Biochemist: What is the target, and where does the binder sit?

Structural biologist: It is a DUF86 domain-containing protein from Chloroflexota. A nanobody sits against a mostly helical surface of charged and nonpolar residues. All structures and outcomes here are computed, not measured.

Biochemist: The target reads: MSNEFLDYVEDILDAMEKAEILLDGVTFDELVNDFRINFAVFRALEIVGEATKRLPMTLRDQYPDVPWKEMAGMRDRIIHGYDVVEYKIVWDTIKRRIPIVRPHIQQILEDYEGA

The starting nanobody, numbered sequentially, reads: QVQLQESGGGLVQAGGSLRLSCAASGSGFTINIMGWYRQAPGKEREFVAGILRAGGATYADSVKGRFTISRDNAKNTVYLQMNSLKPEDTAVYYCAVLARDDDDDDGENSVHKLYWGQGTQVTVSS

Here is the predicted structure of the unmutated complex.
């Protein structure tokens, strides 16, 4: 396949996996208080957003169960507002939403590699 | 709003099996992803398994090979077959769905929401 957008799909998957790894065994208080963790996590979520914006709409339309709009707007969700609110959004995204969404993203690679 | 009704929890001996089910109901929503989380006493709620409308599934490492998630899209129902149960699987299991309001599907403000069931207790005795 000669679909260059698959590099962005791989970037999304890698960033999601890294975000999950960065919070493995980490408490919410540690996320809030350790800049080595929270800076890395914010960067991973920014990559998810930026790579999502690079994906063609025709691809996004093929996978309607993926929350593309929320992913593309990730930076705006985590940077705005007060620190406590932003960390709760970061925590929920990584601990709750990403684990249930990432299989969808993985399926895109499998669909195109299997063709 | 999406409503979730769980069933199938209970007490079972180590090595045994249980099957959980969760029916999702509501109108005007698309239920994109269904899954299960669990929460043991004194611990945070953790992801167990998730499944897409197209059938792609993923599992937490701690349950891979022992648990199987499946989904009946016509019934909006998700199942978790739990085999080779261990005492450390003891927890309240929560059904979760990622869904969006069909009328909110434009602009930056389109929001998928994660909805939760009330939970069902699974207790695995040694």
């Amino acid at each position: 396949m000669s679909n260059e957008f698959l590099d962005y799909v791989e970037d999304i998957l890698d960033a999601m996996e890294k975000a999950e790894i960065l919070l493995d065994g980490v408490t919410f208080d540690e996320l809030v208080n350790d800049f080595r963790i929270n800076f890395a996590v914010f960067r991973a979520l920014e990559i998810v957003g930026e790579a999502t914006k690079r994906l063609p709409m025709t691809l996004r339309d093929q996978y309607p169960d993926v929350p593309w709009k929320e992913m593309a707007g990730m930076r705006d969700r985590i940077i705005h507002g007060y620190d406590v609110v932003e960390y709760k959004i970061v925590w929920d995204t990584i601990k709750r939403r990403i684990p249930i969404v990432r299989p969808h993203i993985q399926q895109i690679l499998e669909d195109y590699e299997g063709a | 709003q999406v409503q979730l009704q769980e069933s199938g929890g209970g007490l079972v001996q180590a090595g045994g099996s249980l099957r959980l089910s969760c029916a999702a109901s509501g109108s005007g929503f698309t239920i994109n992803i269904m899954g299960w989380y669990r929460q043991a006493p004194g611990k945070e709620r953790e992801f167990v398994a998730g499944i897409l409308r197209a059938g792609g599934a993923t599992y937490a490492d701690s349950v891979k090979g022992r648990f199987t998630i499946s989904r009946d899209n016509a019934k909006n129902t998700v199942y978790l077959q739990m085999n080779s149960l261990k005492p450390e699987d003891t927890a309240v299991y929560y059904c979760a769905v990622l869904a969006r309001d069909d009328d909110d599907d434009d602009g930056e403000n389109s929001v998928h929401k994660l909805y939760w069931g009330q939970g069902t207790q699974v207790t695995v005795s040694s």

Does p.Ala54Ser + p.Glu108Asp improve binding?

Structural biologist: Neither nanobody residue, in CDR2 and CDR3 respectively, has a steady partner on the target. Predicted binding goes up, so this variant becomes the parent, the best design so far. Asp108 grazes target Lys69 and Ser54 makes no steady contact, which hardly explains the gain.

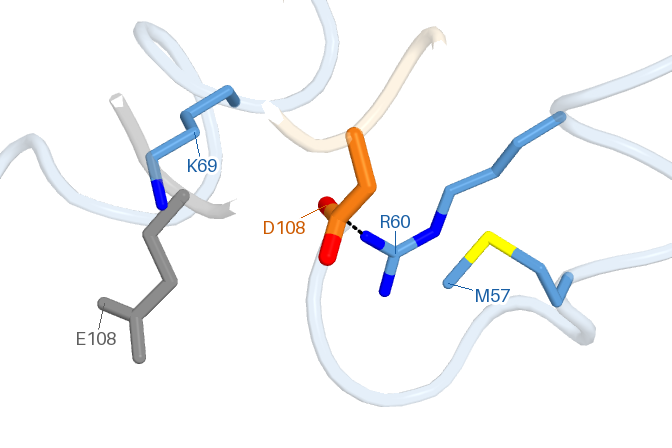
The p.Glu108Asp change near target Lys69, with the old side chain gray, the new orange and target residues blue. Each close-up shows one of several predicted models, with close polar atoms joined by dashes; some don't hold up in repeat predictions, and the text doesn't count them.

Biochemist: Does p.Met34Phe + p.Asn109Trp give better affinity than the parent?

Structural biologist: Met34 in CDR1 brushes target Ile100, and Asn109 in CDR3 brushes Lys69. Predicted affinity is far poorer, with no reliable pose. Either aromatic ring may be too bulky.

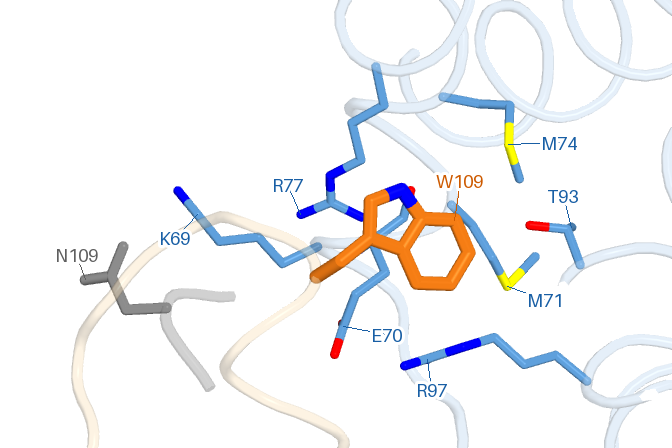
The p.Asn109Trp change with target Lys69, Glu70 and Arg77.

Biochemist: Does p.His112Glu help, hurt or do neither?

Structural biologist: His112 in CDR3 rests on target Pro67 and Glu70, and hydrogen-bonds to Glu70 and Arg97. It hurts badly in the prediction, and no convincing complex forms. In the parent's arrangement, a carboxylate would probably repel Glu70.

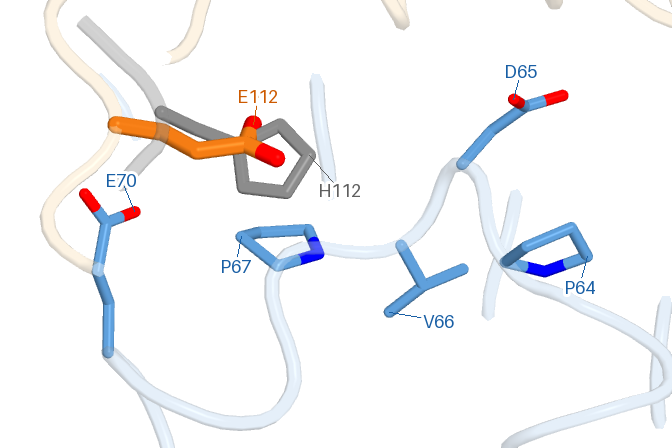
The p.His112Glu change with target Pro67 and Glu70.

Biochemist: What happens with p.Leu52Asp + p.Leu98Pro?

Structural biologist: Leu52 in CDR2 lies against target His104, and Leu98 in CDR3 against Pro67. Modelled binding gets much weaker, and placement is uncertain. Aspartate may bury a charge, or proline may distort the loop.

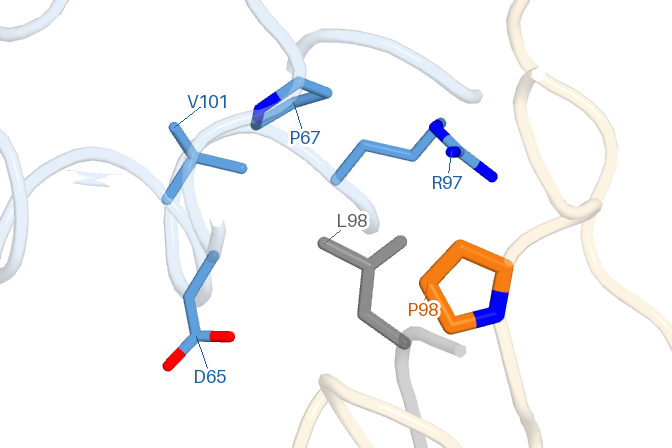
The p.Leu98Pro change with target Pro67, Arg97 and Val101.

Biochemist: With p.Leu98Phe, does the nanobody hold on differently?

Structural biologist: That replaces the same leucine against target Pro67. It is predicted to lose some hold. The ring keeps Pro67 and adds Val101, so the contacts don't explain the drop.

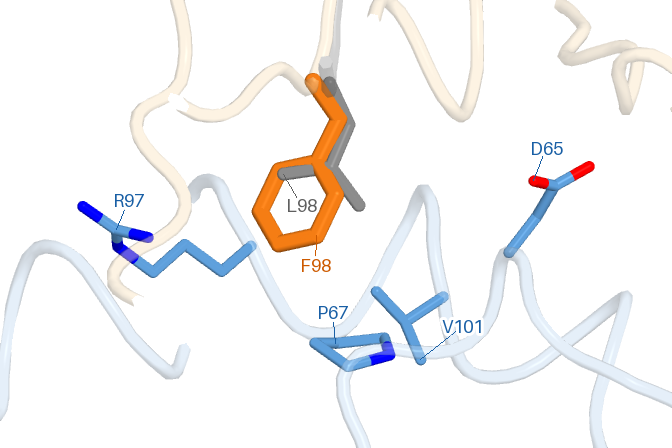
The p.Leu98Phe change with target Pro67 and Val101.

Biochemist: Is binding better with p.Ile33His + p.Thr58Trp?

Structural biologist: Ile33 in CDR1 meets target Ile100 and His104, while Thr58 in CDR2 meets Pro103. Computed binding is far worse, without a dependable pose. Histidine may be too polar for that patch, or tryptophan too large.

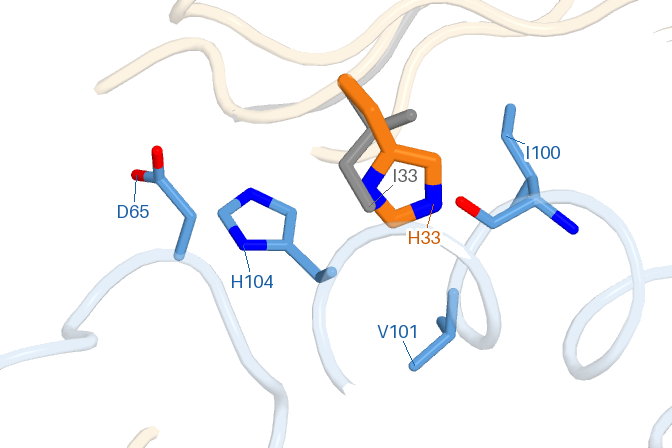
The p.Ile33His change with target Ile100 and His104.

Biochemist: Does p.Ile33Leu + p.Gly50Ala raise affinity?

Structural biologist: Ile33 covers target Ile100 and His104; Gly50 in CDR2 has no steady partner. Expected affinity is much poorer, and the docking is unreliable. Both changes are modest, so the fit here may be tight.

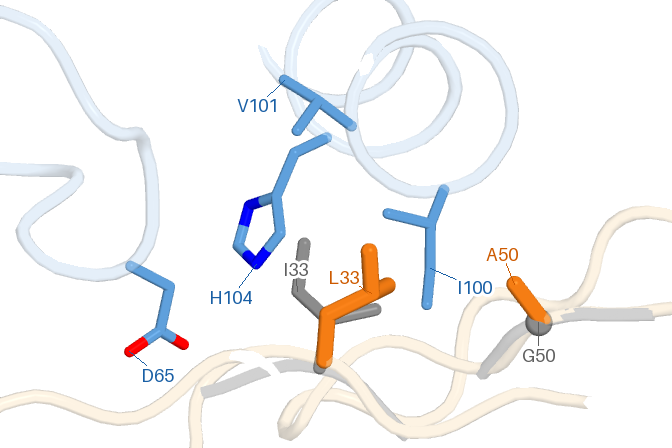
The p.Ile33Leu and p.Gly50Ala changes with target Ile100, Val101 and His104.

Biochemist: How do you rate p.Arg53Tyr?

Structural biologist: Arg53 in CDR2 lies against target Asp65 and forms a salt bridge with it. The change is predicted to hurt severely, leaving no trustworthy pose. Neutral tyrosine cannot replace that charge pair, which this parent probably needs.

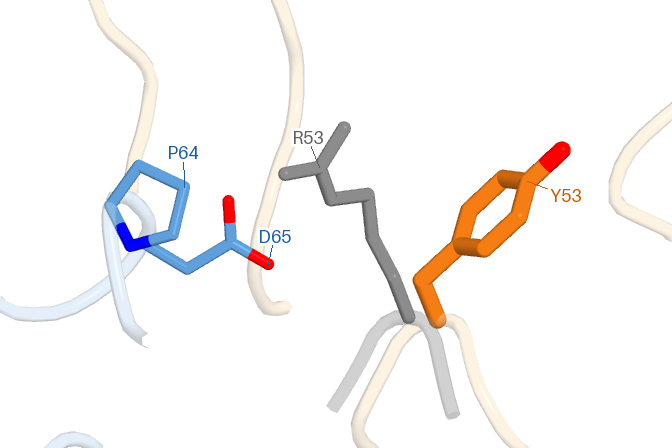
The p.Arg53Tyr change with target Pro64 and Asp65.

Biochemist: What if we go with p.Leu98Phe + p.His112Glu?

Structural biologist: Both old residues touch target Pro67, and His112 also bonds to Glu70 and Arg97. Predicted binding improves greatly, making this the parent, although each change loses alone. The pose shifts: Phe98 lies on target Arg96 and Arg97, and Glu112 forms a salt bridge with Arg97 despite staying near Glu70. Nanobody Ser54 and Arg45 gain hydrogen bonds to target Asp65 and Arg96, respectively. Together, the ring and acid apparently favor an arrangement that neither secures alone.

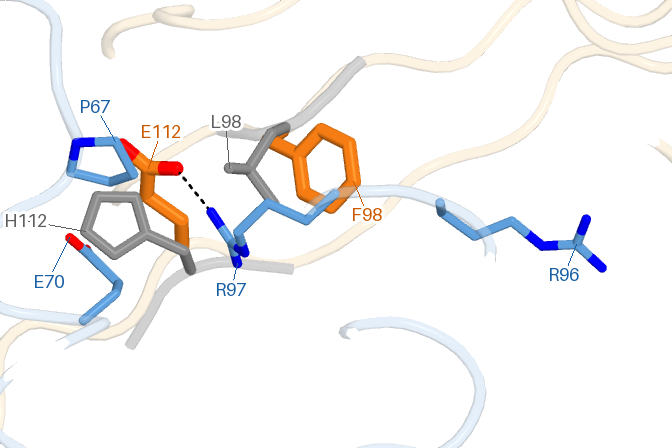
The p.Leu98Phe and p.His112Glu changes with target Glu70, Arg96 and Arg97.

Biochemist: Does p.Asn32Tyr + p.Leu52Tyr alter the hold?

Structural biologist: Asn32 in CDR1 now bonds to target Asp65's backbone, and Leu52 touches Asp65 and His104. The modelled hold is far weaker. Tyr32 has no steady contact. Tyr52 hydrogen-bonds to target His104 and the Ile100 backbone, while nanobody Thr58 loses those same bonds, suggesting an unfavorable trade.

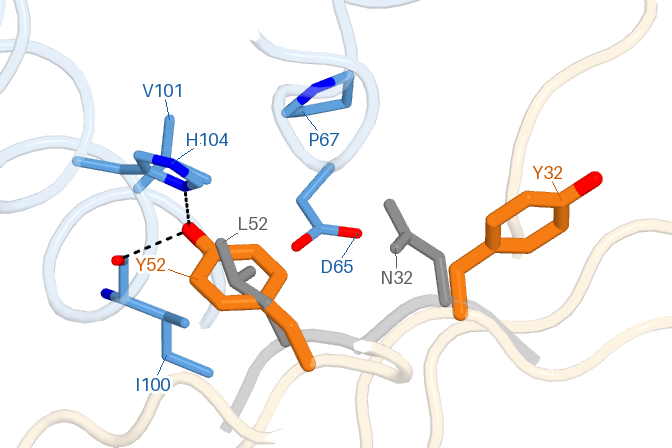
The p.Asn32Tyr and p.Leu52Tyr changes with target Asp65, Ile100 and His104.

Biochemist: Does p.Ser110Asn + p.Glu112Tyr bind better?

Structural biologist: Ser110 in CDR3 bonds through its backbone to target Arg77, and Glu112 pairs with Arg97. Predicted binding is much worse, with no credible pose. Losing the salt bridge is a plausible cause, though Asn110 may contribute.

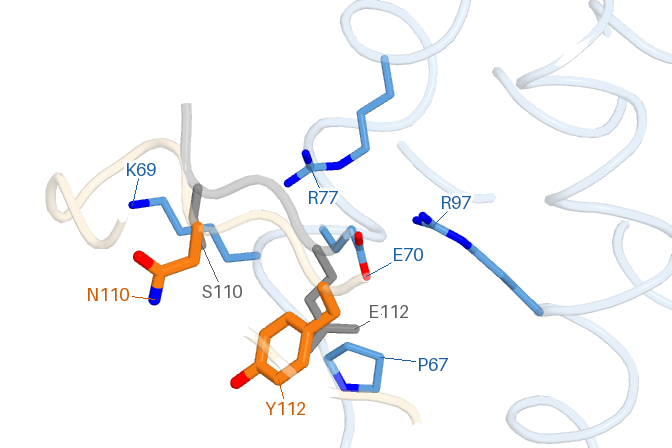
The p.Ser110Asn and p.Glu112Tyr changes with target Glu70, Arg77 and Arg97.

Biochemist: Is affinity higher with p.Thr58Gly + p.Gly107Val?

Structural biologist: Thr58 touches target Ile100 and Pro103 and bonds to His104 and the Ile100 backbone; Gly107 in CDR3 skims Lys69. Computed affinity is about equal, so the parent stays. Gly58 loses those contacts, while Val107 gains a backbone hydrogen bond to Lys69, perhaps compensating.

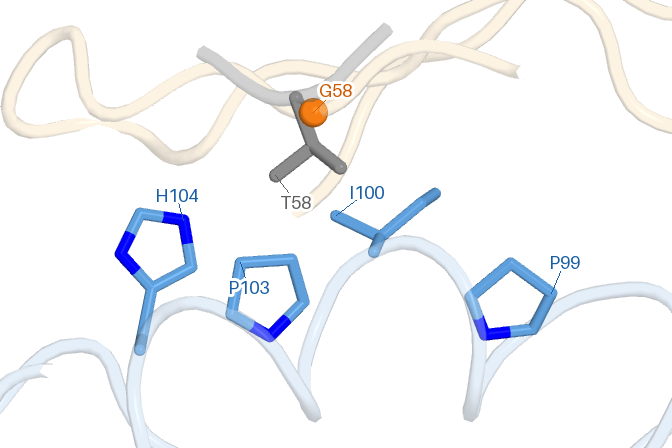
The p.Thr58Gly change with target Ile100, Pro103 and His104.

Biochemist: Is p.Ala57Asn + p.Phe98Gln helpful, harmful or neutral?

Structural biologist: Ala57 in CDR2 grazes target His104, and Phe98 lies on Arg96 and Arg97. The prediction says very harmful, and the pose is doubtful. Glutamine probably cannot match a flat ring against arginines, but Asn57 could share the blame.

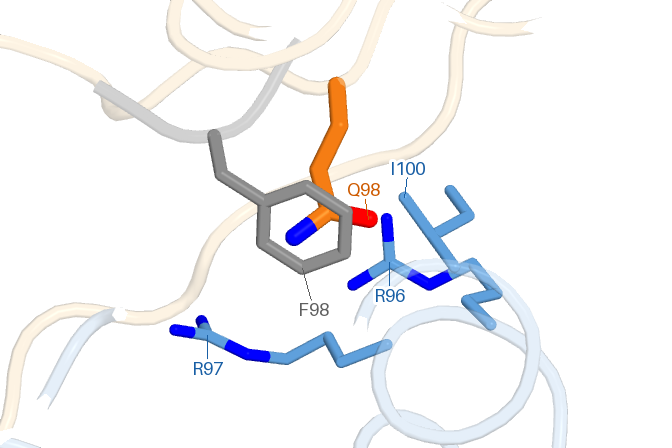
The p.Phe98Gln change with target Arg96, Arg97 and Ile100.

Biochemist: What does p.Asn32Lys do to binding?

Structural biologist: Asn32 hydrogen-bonds to target Asp65's backbone. Predicted binding improves, and this becomes the parent. Lys32 has no steady contact, though nanobody Glu112 gains a backbone bond to target Arg77. Longer-range attraction to Asp65 is possible, but the cause is unclear.

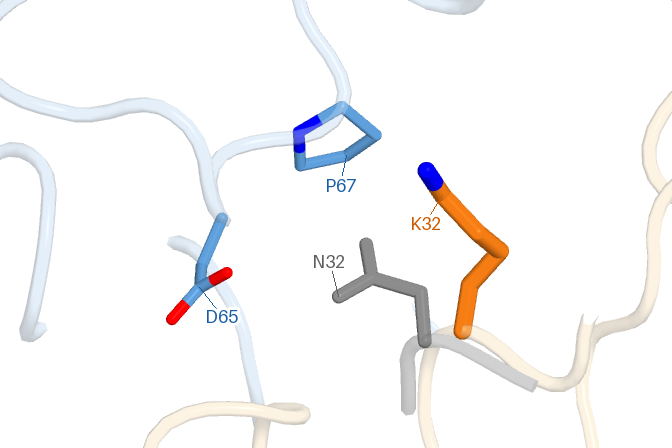
The p.Asn32Lys change with target Asp65 and Pro67.

Biochemist: If we swap in p.Ile33Leu + p.Thr58Ser, is the hold different?

Structural biologist: Ile33 rests on target Ile100, and Thr58 bridges Ile100, Pro103 and His104. The variant is expected to hold on better and is carried forward. Both replacements keep those contacts. Nanobody Gly56 gains a backbone bond to His104, while Glu112 loses its bond to target Arg77. CDR2 may settle more snugly. Leucine is tolerated here, which points to Ala50 in the earlier pairing, although that parent differs.

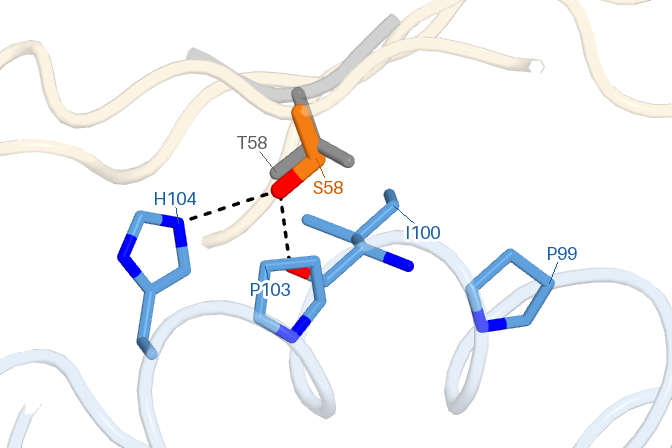
The p.Thr58Ser change with target Ile100, Pro103 and His104.

Biochemist: Does p.Ser58Gly make it bind better?

Structural biologist: Ser58 hydrogen-bonds to target His104 and the Ile100 backbone, and touches Pro103. Modelled binding is worse. Glycine only brushes Pro103, so the hydroxyl probably matters, and Val107 may have masked its loss earlier.

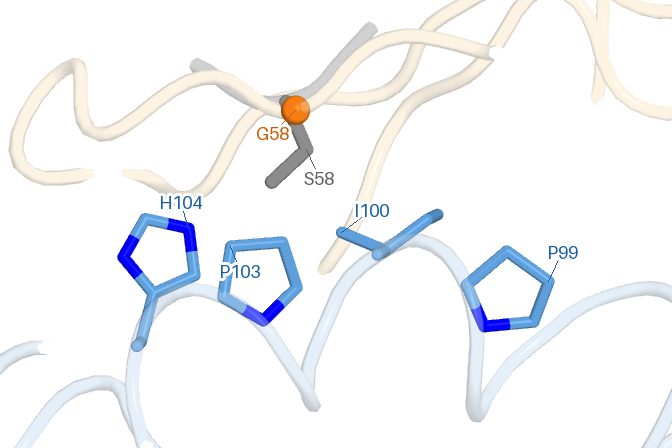
The p.Ser58Gly change with target Ile100, Pro103 and His104.

Biochemist: Does p.Gly50Ser + p.Arg53Lys beat the parent's affinity?

Structural biologist: Gly50 only skims target Ile100, and Arg53 now just grazes Asp65. Predicted affinity is far poorer. Ser50 bonds to Ile100 and His104, and Lys53's backbone to Asp65, but the pose shifts and nanobody Arg45, Ser54 and Gly56 lose hydrogen bonds. A side chain at position 50 may displace the nanobody, though neither change is isolated.

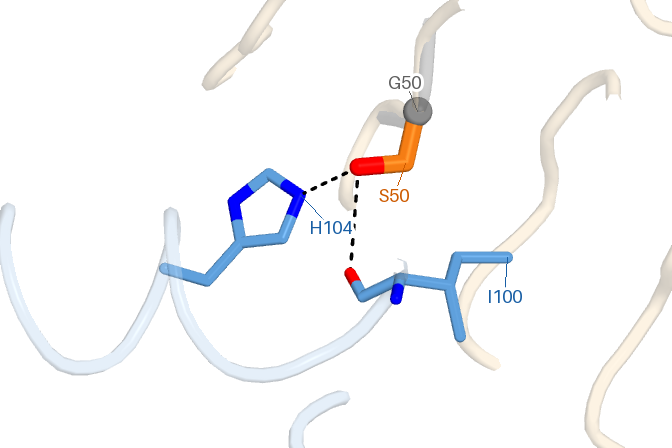
The p.Gly50Ser change with target Ile100 and His104.

Biochemist: Which design is best overall?

Structural biologist: The one carrying p.Asn32Lys + p.Ile33Leu + p.Ala54Ser + p.Thr58Ser + p.Leu98Phe + p.Glu108Asp + p.His112Glu. It is predicted to bind far better than the start, with a confidently modelled interface.

Its sequence is: QVQLQESGGGLVQAGGSLRLSCAASGSGFTIKLMGWYRQAPGKEREFVAGILRSGGASYADSVKGRFTISRDNAKNTVYLQMNSLKPEDTAVYYCAVFARDDDDDDGDNSVEKLYWGQGTQVTVSS

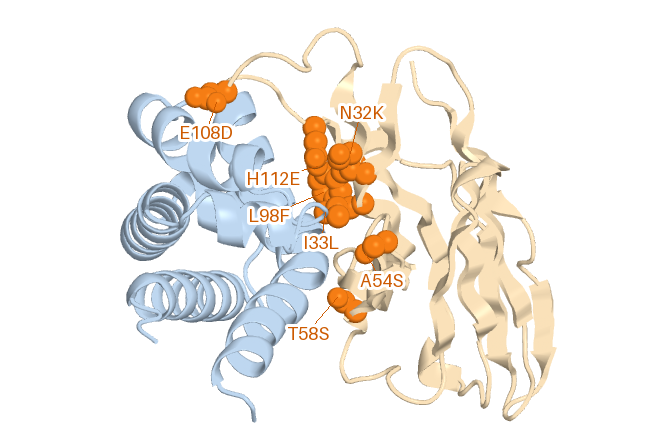
The final complex, with the target pale blue, the nanobody pale orange and changed side chains as orange spheres.

Biochemist: So what does this target want?

Structural biologist: The predictions favor covering target Arg96 and Arg97 with an aromatic ring at nanobody position 98 and an acid at 112, introduced together. Framework Tyr37, Arg45 and Trp116, along with CDR3 Leu114, also engage Arg96.

Around target Pro99, Ile100, Pro103 and His104, they favor nonpolar packing from nanobody Leu33, Phe47 and Leu52, plus a small hydroxyl-bearing residue at 58. Nanobody Ser54 hydrogen-bonds to target Asp65, and lysine is preferred to asparagine at 32.

Keep the nanobody's Gly50 and Arg53. Be wary of large aromatics at 34, 52, 58 or 109, and of polar replacements at 33, 52 or 98, although that evidence comes from paired changes. Extra contacts can accompany weaker predicted binding, especially when they displace existing hydrogen bonds.